The target is a KfrA N-terminal DNA-binding domain-containing protein from Hymenobacter.

Target sequence: MQQANNKEAPTPTLHQLIRGLGRRTNVINDALKLLEQRGHTFSKSAVYTTINRNGTNNATIEAALLDAIEAERSKKDSSTARRQALAA

Starting minibinder sequence: SNKYETNIPKKTRKELQKVMDKTWQIAWDQDLLEDPKKKAEIFYELVKKEKVKASDKDLLEFMDVLEVDDQDGKFRPMKEILKELLKENN

All structures here are computed models, and all binding outcomes are predicted from them rather than measured.

The first step mutates glutamine 25 to valine in the binder's first helix. Gln25 hydrogen-bonds to target Lys44 and rests against Tyr48. The mutation is predicted to make the binder less potent than the starting design, which remains the running best. The variant cannot be placed reliably on the target. One possible cause is that valine branches close to the backbone and sits poorly in a helix.

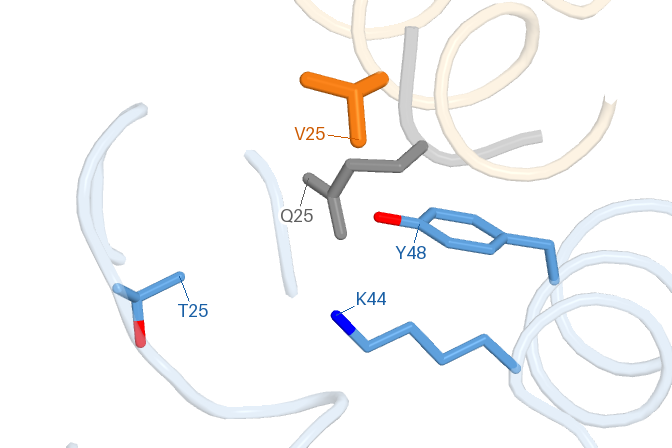
Glutamine 25 to valine, with the old side chain gray, the new one orange, and target Thr25, Lys44 and Tyr48 blue. These views use one predicted model apiece and draw its polar contacts as dashes; the description keeps to bonds found in a majority of the models.

The next step changes aspartate 70 to glutamate in the binder's third helix, where Asp70 only grazes target Arg53. This produces a large gain in predicted binding, and the variant becomes the running best. Glu70 lies against target Ser45, Ala46 and Thr49, hydrogen-bonding to both hydroxyls and to the Ala46 backbone, while its own backbone bonds to Asn57. Binder Asp72 also gains contact with target Thr49. The extra methylene probably brings the carboxylate within reach of these hydrogen-bond donors.

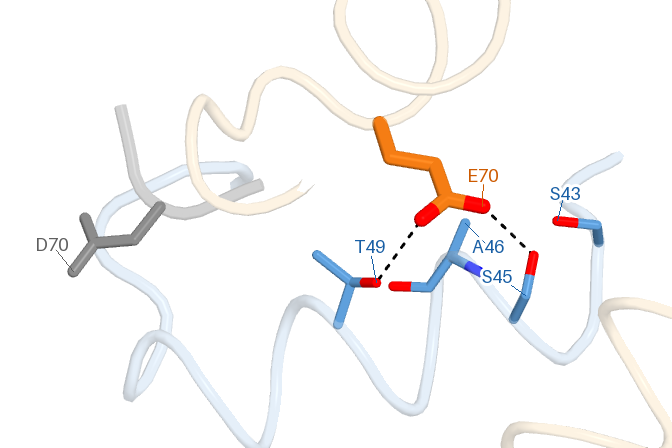
Aspartate 70 to glutamate near target Ser45, Ala46 and Thr49, with the earlier binder overlaid on the variant's pose.

Mutating glutamate 70 to arginine replaces the side chain bonded to target Ser45, Ala46 and Thr49. According to the prediction, this variant binds far worse than the running best. No dependable arrangement of the complex emerges, but a long, positive hydrogen-bond donor is presumably a poor substitute for an acceptor.

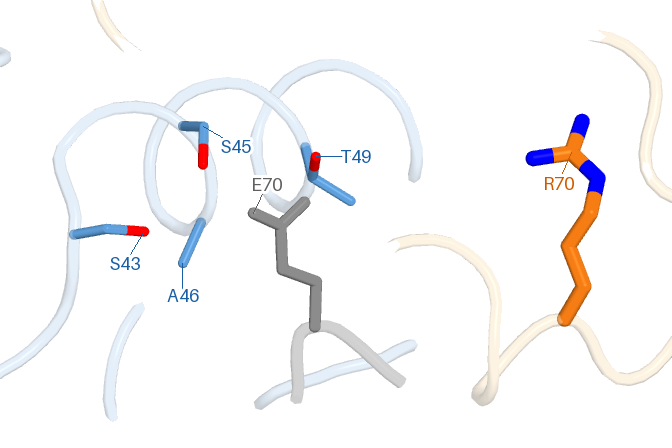
Glutamate 70 to arginine, overlaid on the earlier pose, with target Ser45, Ala46 and Thr49.

Another step at the same polar patch takes glutamate 70 to tyrosine. Given this mutation, the binder is expected to bind far worse, so Glu70 stays. Tyr70 covers the same target residues and hydrogen-bonds to Ser43 and Ser45, but lacks the bonds to Thr49 and the Ala46 backbone. Filling the site seems to matter less than placing a carboxylate correctly.

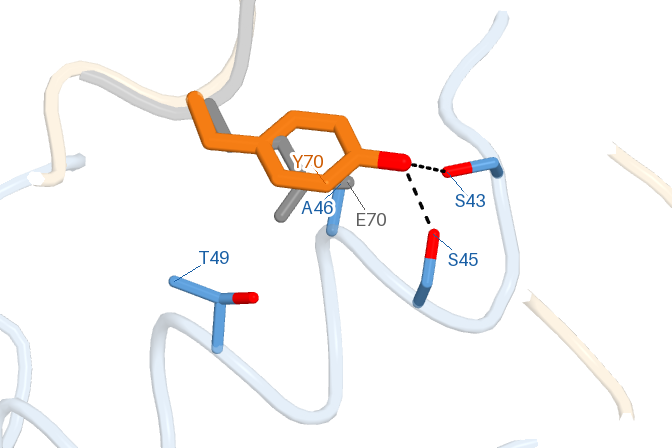
Glutamate 70 to tyrosine, with target Ser43, Ser45, Ala46 and Thr49.

Back in the binder's first helix, the mutation is tryptophan 28 to tyrosine. Trp28 nestles among target His15, Ile18, Arg19, Ile28, Tyr48 and Ile51, and its backbone hydrogen-bonds to Arg19. Here, predicted binding gets much worse. The model leaves the variant's placement uncertain; the smaller, more polar ring may fail to cover this largely hydrophobic pocket.

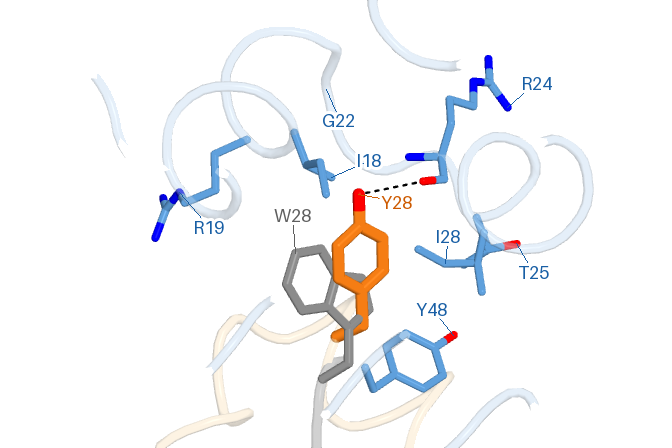
Tryptophan 28 to tyrosine, with target residues including Ile18, Arg19, Ile28 and Tyr48.

The same pocket is at issue in tryptophan 28 to valine. In this variant, computed recognition of the target is far poorer, and Trp28 is retained. There is again no trustworthy complex to inspect. Valine is hydrophobic, but probably much too short to stand in for the indole ring.

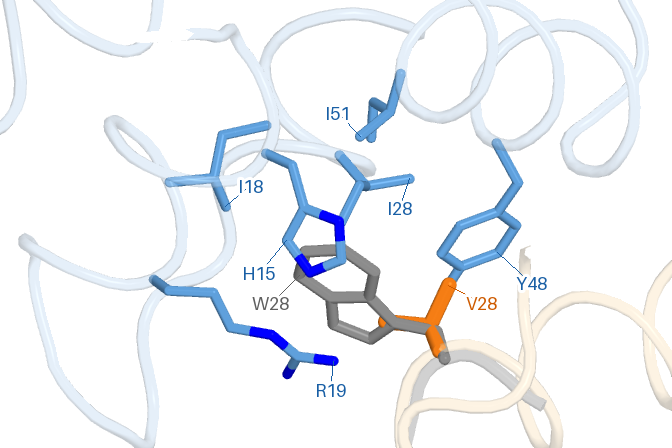
Tryptophan 28 to valine, overlaid on the earlier pose, with target Ile18, Tyr48 and Ile51.

In the loop after the binder's third helix, a step changes aspartate 72 to leucine. Asp72 touches target Thr49 and forms a salt bridge with Arg53. The model suggests that this renders the binder far less potent than the running best. Leu72 lies against target Ala46 and Thr49, with a backbone bond to Arg53, while binder Gln17 and Glu70 lose their hydrogen bonds to target Ser45. Leucine may be intruding on the patch that Glu70 occupies.

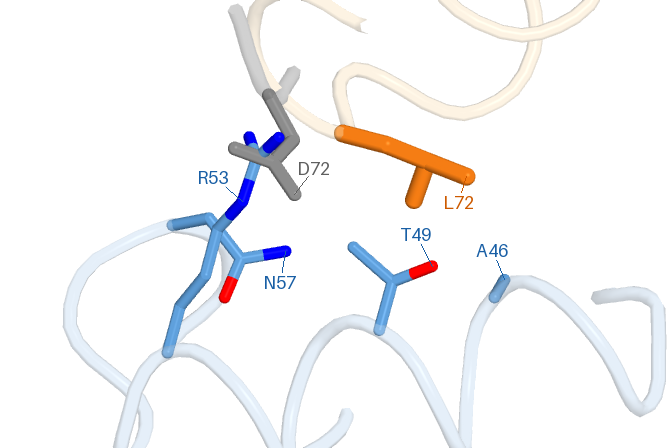
Aspartate 72 to leucine, with target Ala46, Thr49, Arg53 and Asn57.

Next comes tryptophan 24 to methionine, where the binder's first helix leans on target Ser45 and Tyr48. Introduced into the running best, it produces a large gain in predicted binding and is carried forward alongside Glu70. Met24 keeps those contacts and also reaches target Thr49, although binder Gln17 and Asp21 each give up a hydrogen bond to target Ser45, and binder Lys74 no longer rests on Arg53. A slim, flexible side chain plausibly fits this surface better than a rigid ring.

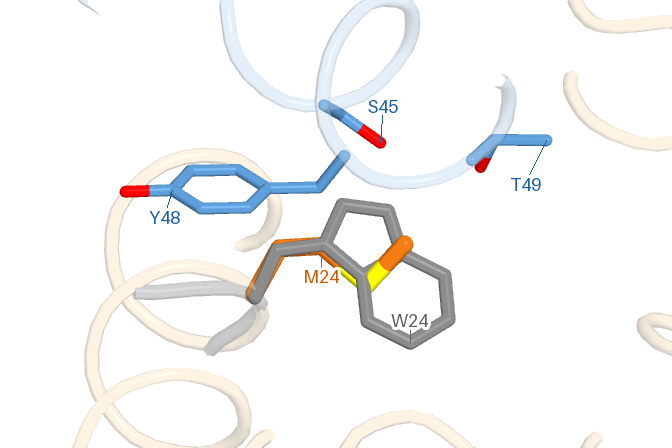
Tryptophan 24 to methionine, with target Ser45, Tyr48 and Thr49.

A helical turn away, the mutation is aspartate 21 to glutamate. Binder Asp21 touches target Lys44 and hydrogen-bonds to the backbone of Lys44 and Ser45. The prediction has this variant binding worse than the running best. Glu21 touches both residues without those bonds, and binder Gln17, Met24 and Asp72 lose some packing, despite added contacts at target Arg53. The longer side chain probably overshoots the backbone amides.

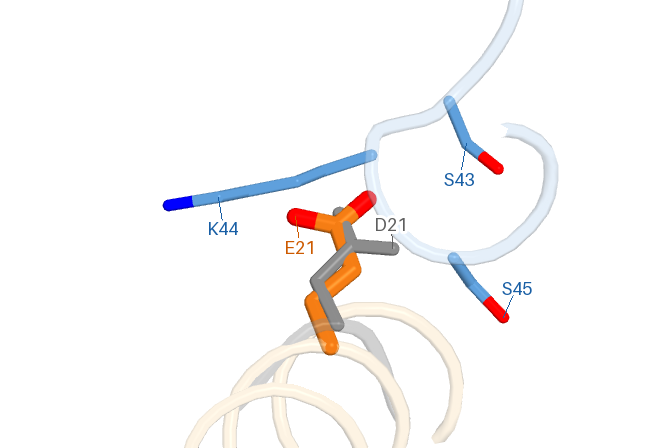
Aspartate 21 to glutamate, with target Ser43, Lys44 and Ser45.

Changing aspartate 72 to tryptophan returns to the loop residue that meets target Thr49 and pairs with Arg53. With this mutation, the binder is expected to bind about as well as before, and the running best stands. Trp72 makes only a backbone hydrogen bond to Arg53, which suggests that the salt bridge is dispensable.

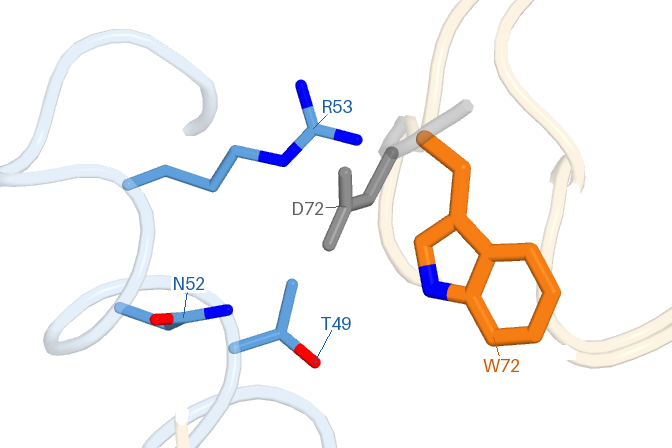
Aspartate 72 to tryptophan, with target Thr49, Asn52 and Arg53.

The following step takes glutamine 25 to phenylalanine, replacing the amide that bonds to target Lys44 beside Tyr48. In this case, predicted binding stays about where it was. Phe25 keeps the Tyr48 contact without the hydrogen bond, so that bond appears to contribute little.

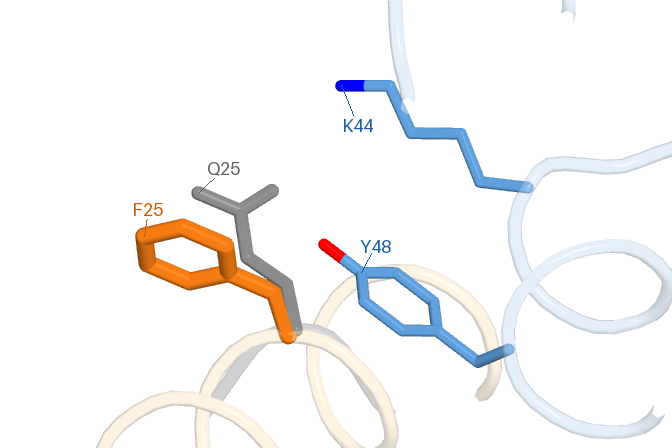
Glutamine 25 to phenylalanine, with target Lys44 and Tyr48.

Mutating glutamine 25 to alanine shortens the same neighbor of target Lys44 and Tyr48 to a methyl group. Modeled recognition of the target is essentially intact, and Gln25 stays. Ala25 still touches Tyr48. Since both small and large residues are tolerated, valine's branching is a plausible cause of its result, though valine was tried in a different background.

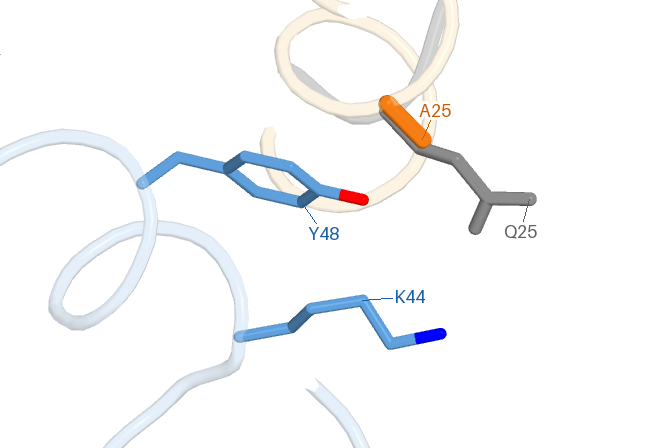
Glutamine 25 to alanine, with target Lys44 and Tyr48.

In the loop after the binder's first helix, the mutation is glutamate 34 to lysine. Glu34 only brushes target His15 and Asn52. The charge reversal is predicted to leave the binder about equally potent, and it is not kept. Lys34 hydrogen-bonds to the side chain and backbone of target Asn52, but these bonds may merely repay the cost of displacing water and ordering a flexible lysine.

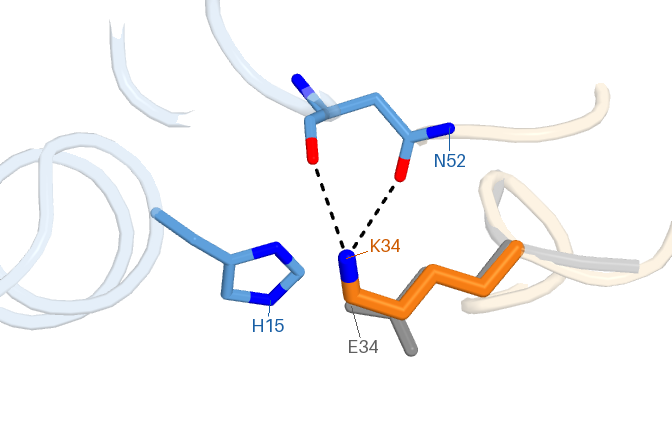
Glutamate 34 to lysine, with target His15 and Asn52.

With aspartate 72 to tyrosine, a ring again replaces the binder's carboxylate beside target Thr49 and Arg53. In the running best, this produces little net change in computed binding. Like tryptophan, Tyr72 makes just a backbone bond to Arg53. Neither ring settles against target Ala46, which may explain why they differ from leucine, although the leucine variant also still carried Trp24.

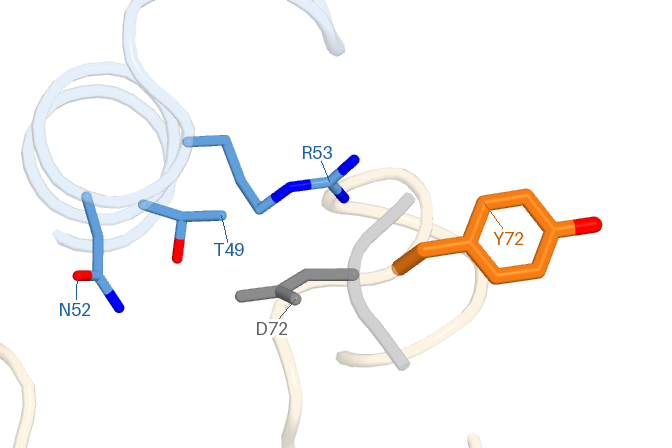
Aspartate 72 to tyrosine, with target Thr49, Asn52 and Arg53.

The next mutation is aspartate 31 to tyrosine, at a binder loop position that forms a salt bridge with target Arg19. According to the prediction, the variant binds much like the running best, which keeps Asp31. Tyr31 lies against Arg19, so contact with the ring may compensate for the lost charge pair.

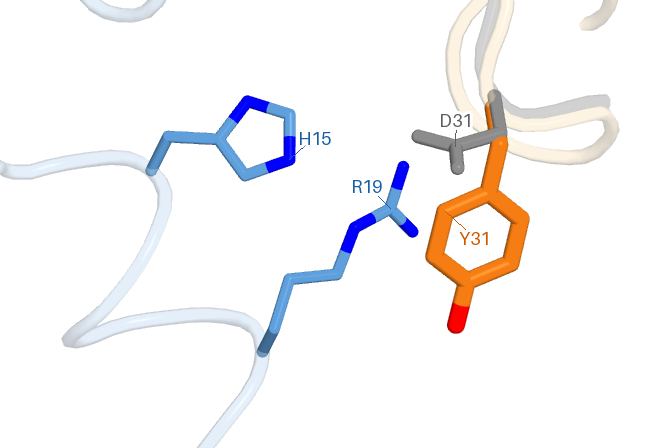
Aspartate 31 to tyrosine, with target His15 and Arg19.

Further along that loop, leucine 33 to glutamine alters a residue resting on target Tyr48 and Asn52. Given glutamine, the binder is expected to bind about the same, and Leu33 stays. Gln33 hydrogen-bonds to target His15 and Arg19 and touches His15 and Asn52, while the backbone of binder Gln71 bonds to target Arg53. Polar contacts seem to replace the Tyr48 packing in an even trade.

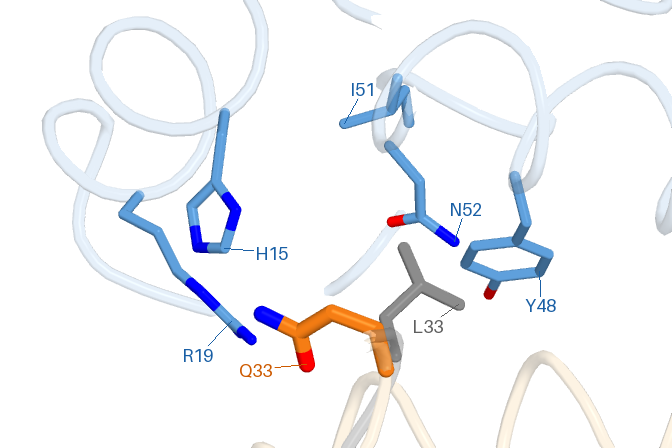
Leucine 33 to glutamine, with target His15, Arg19, Tyr48 and Asn52.

In the first helix, aspartate 21 to alanine replaces the binder side chain bonded to the backbone of target Lys44 and Ser45. Here, modeled binding gets much worse. Ala21 scarcely reaches target Lys44, Ser45 or Tyr48. Taken with the glutamate result, this suggests that the site needs a hydrogen-bond acceptor at aspartate's length.

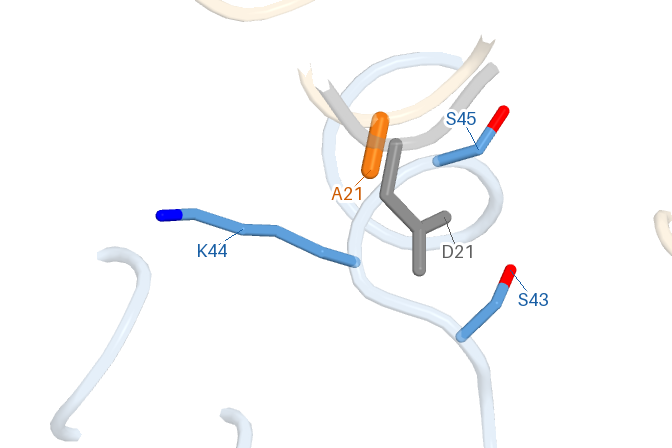
Aspartate 21 to alanine, with target Ser43, Lys44 and Ser45.

Another step changes tryptophan 28 to aspartate. In the running best, the indole sits among target His15, Ile18, Arg19, Tyr48 and Ile51. Predicted recognition of the target is far poorer in this variant, and its position on the target is unresolved. Even with Arg19 nearby, a small charged group probably cannot replace a broad nonpolar surface.

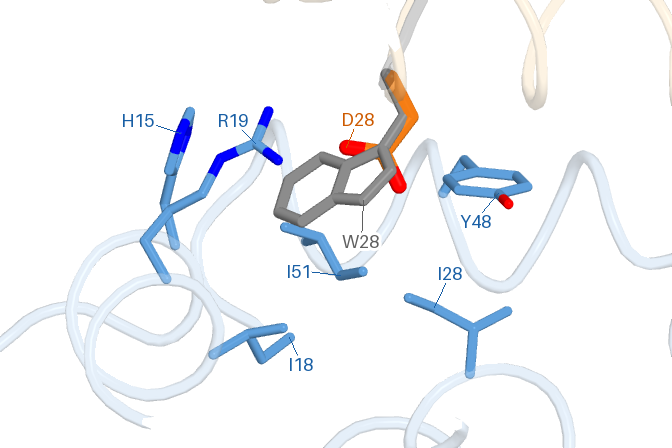
Tryptophan 28 to aspartate, overlaid on the earlier pose, with target Ile18, Arg19, Tyr48 and Ile51.

In the binder's fourth helix, lysine 74 to asparagine removes a positive charge lying close to target Arg53. The binder is predicted to remain about as potent as the running best, so Lys74 stays. Asn74 hardly meets Arg53. The backbones of binder Gln71 and Asp72 gain bonds to target Asn57 and Arg53, respectively, while Asp72 loses its packing against Thr49 and Arg53. Any relief of repulsion may be small or offset by these shifts.

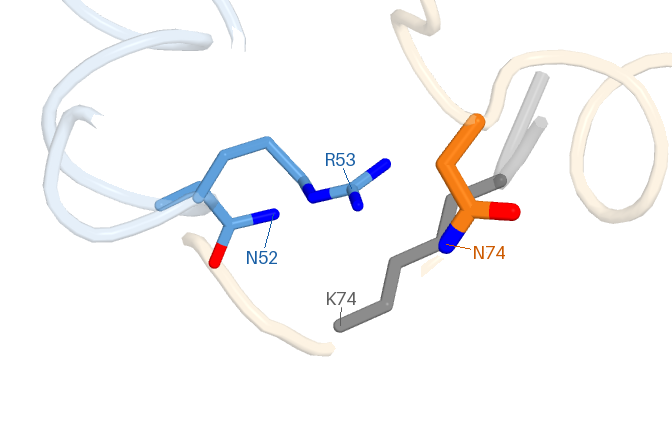
Lysine 74 to asparagine, with target Asn52 and Arg53.

The best design overall combines aspartate 70 to glutamate with tryptophan 24 to methionine. It is predicted to bind far better than the start, and its interface is modeled with confidence.

Final sequence: SNKYETNIPKKTRKELQKVMDKTMQIAWDQDLLEDPKKKAEIFYELVKKEKVKASDKDLLEFMDVLEVDEQDGKFRPMKEILKELLKENN

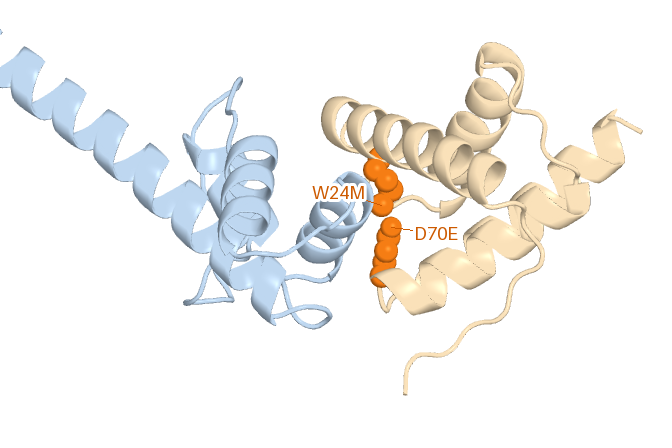
The final complex, with the target pale blue, the binder pale orange, and the changed side chains, Met24 and Glu70, as orange spheres.

The predictions favor a binder whose interface rests on positions 21, 24, 28 and 70. Position 28 calls for tryptophan's broad ring against target His15, Ile18, Arg19, Tyr48 and Ile51, whereas position 24 does better with flexible methionine across target Ser45, Tyr48 and Thr49. The other two call for carboxylates of particular lengths: aspartate at 21 for the backbone of target Lys44 and Ser45, and glutamate at 70 for target Ser45, Ala46 and Thr49.

Binder positions 25, 31, 33, 34, 72 and 74 are more permissive, and none of the new rings, hydrogen bonds or charge changes tried there improves predicted binding. The predictions argue against smaller residues at 28, against changing the length of either key carboxylate or removing it, and against valine at 25 or leucine at 72, where the likely risks are straining the helix and crowding Glu70.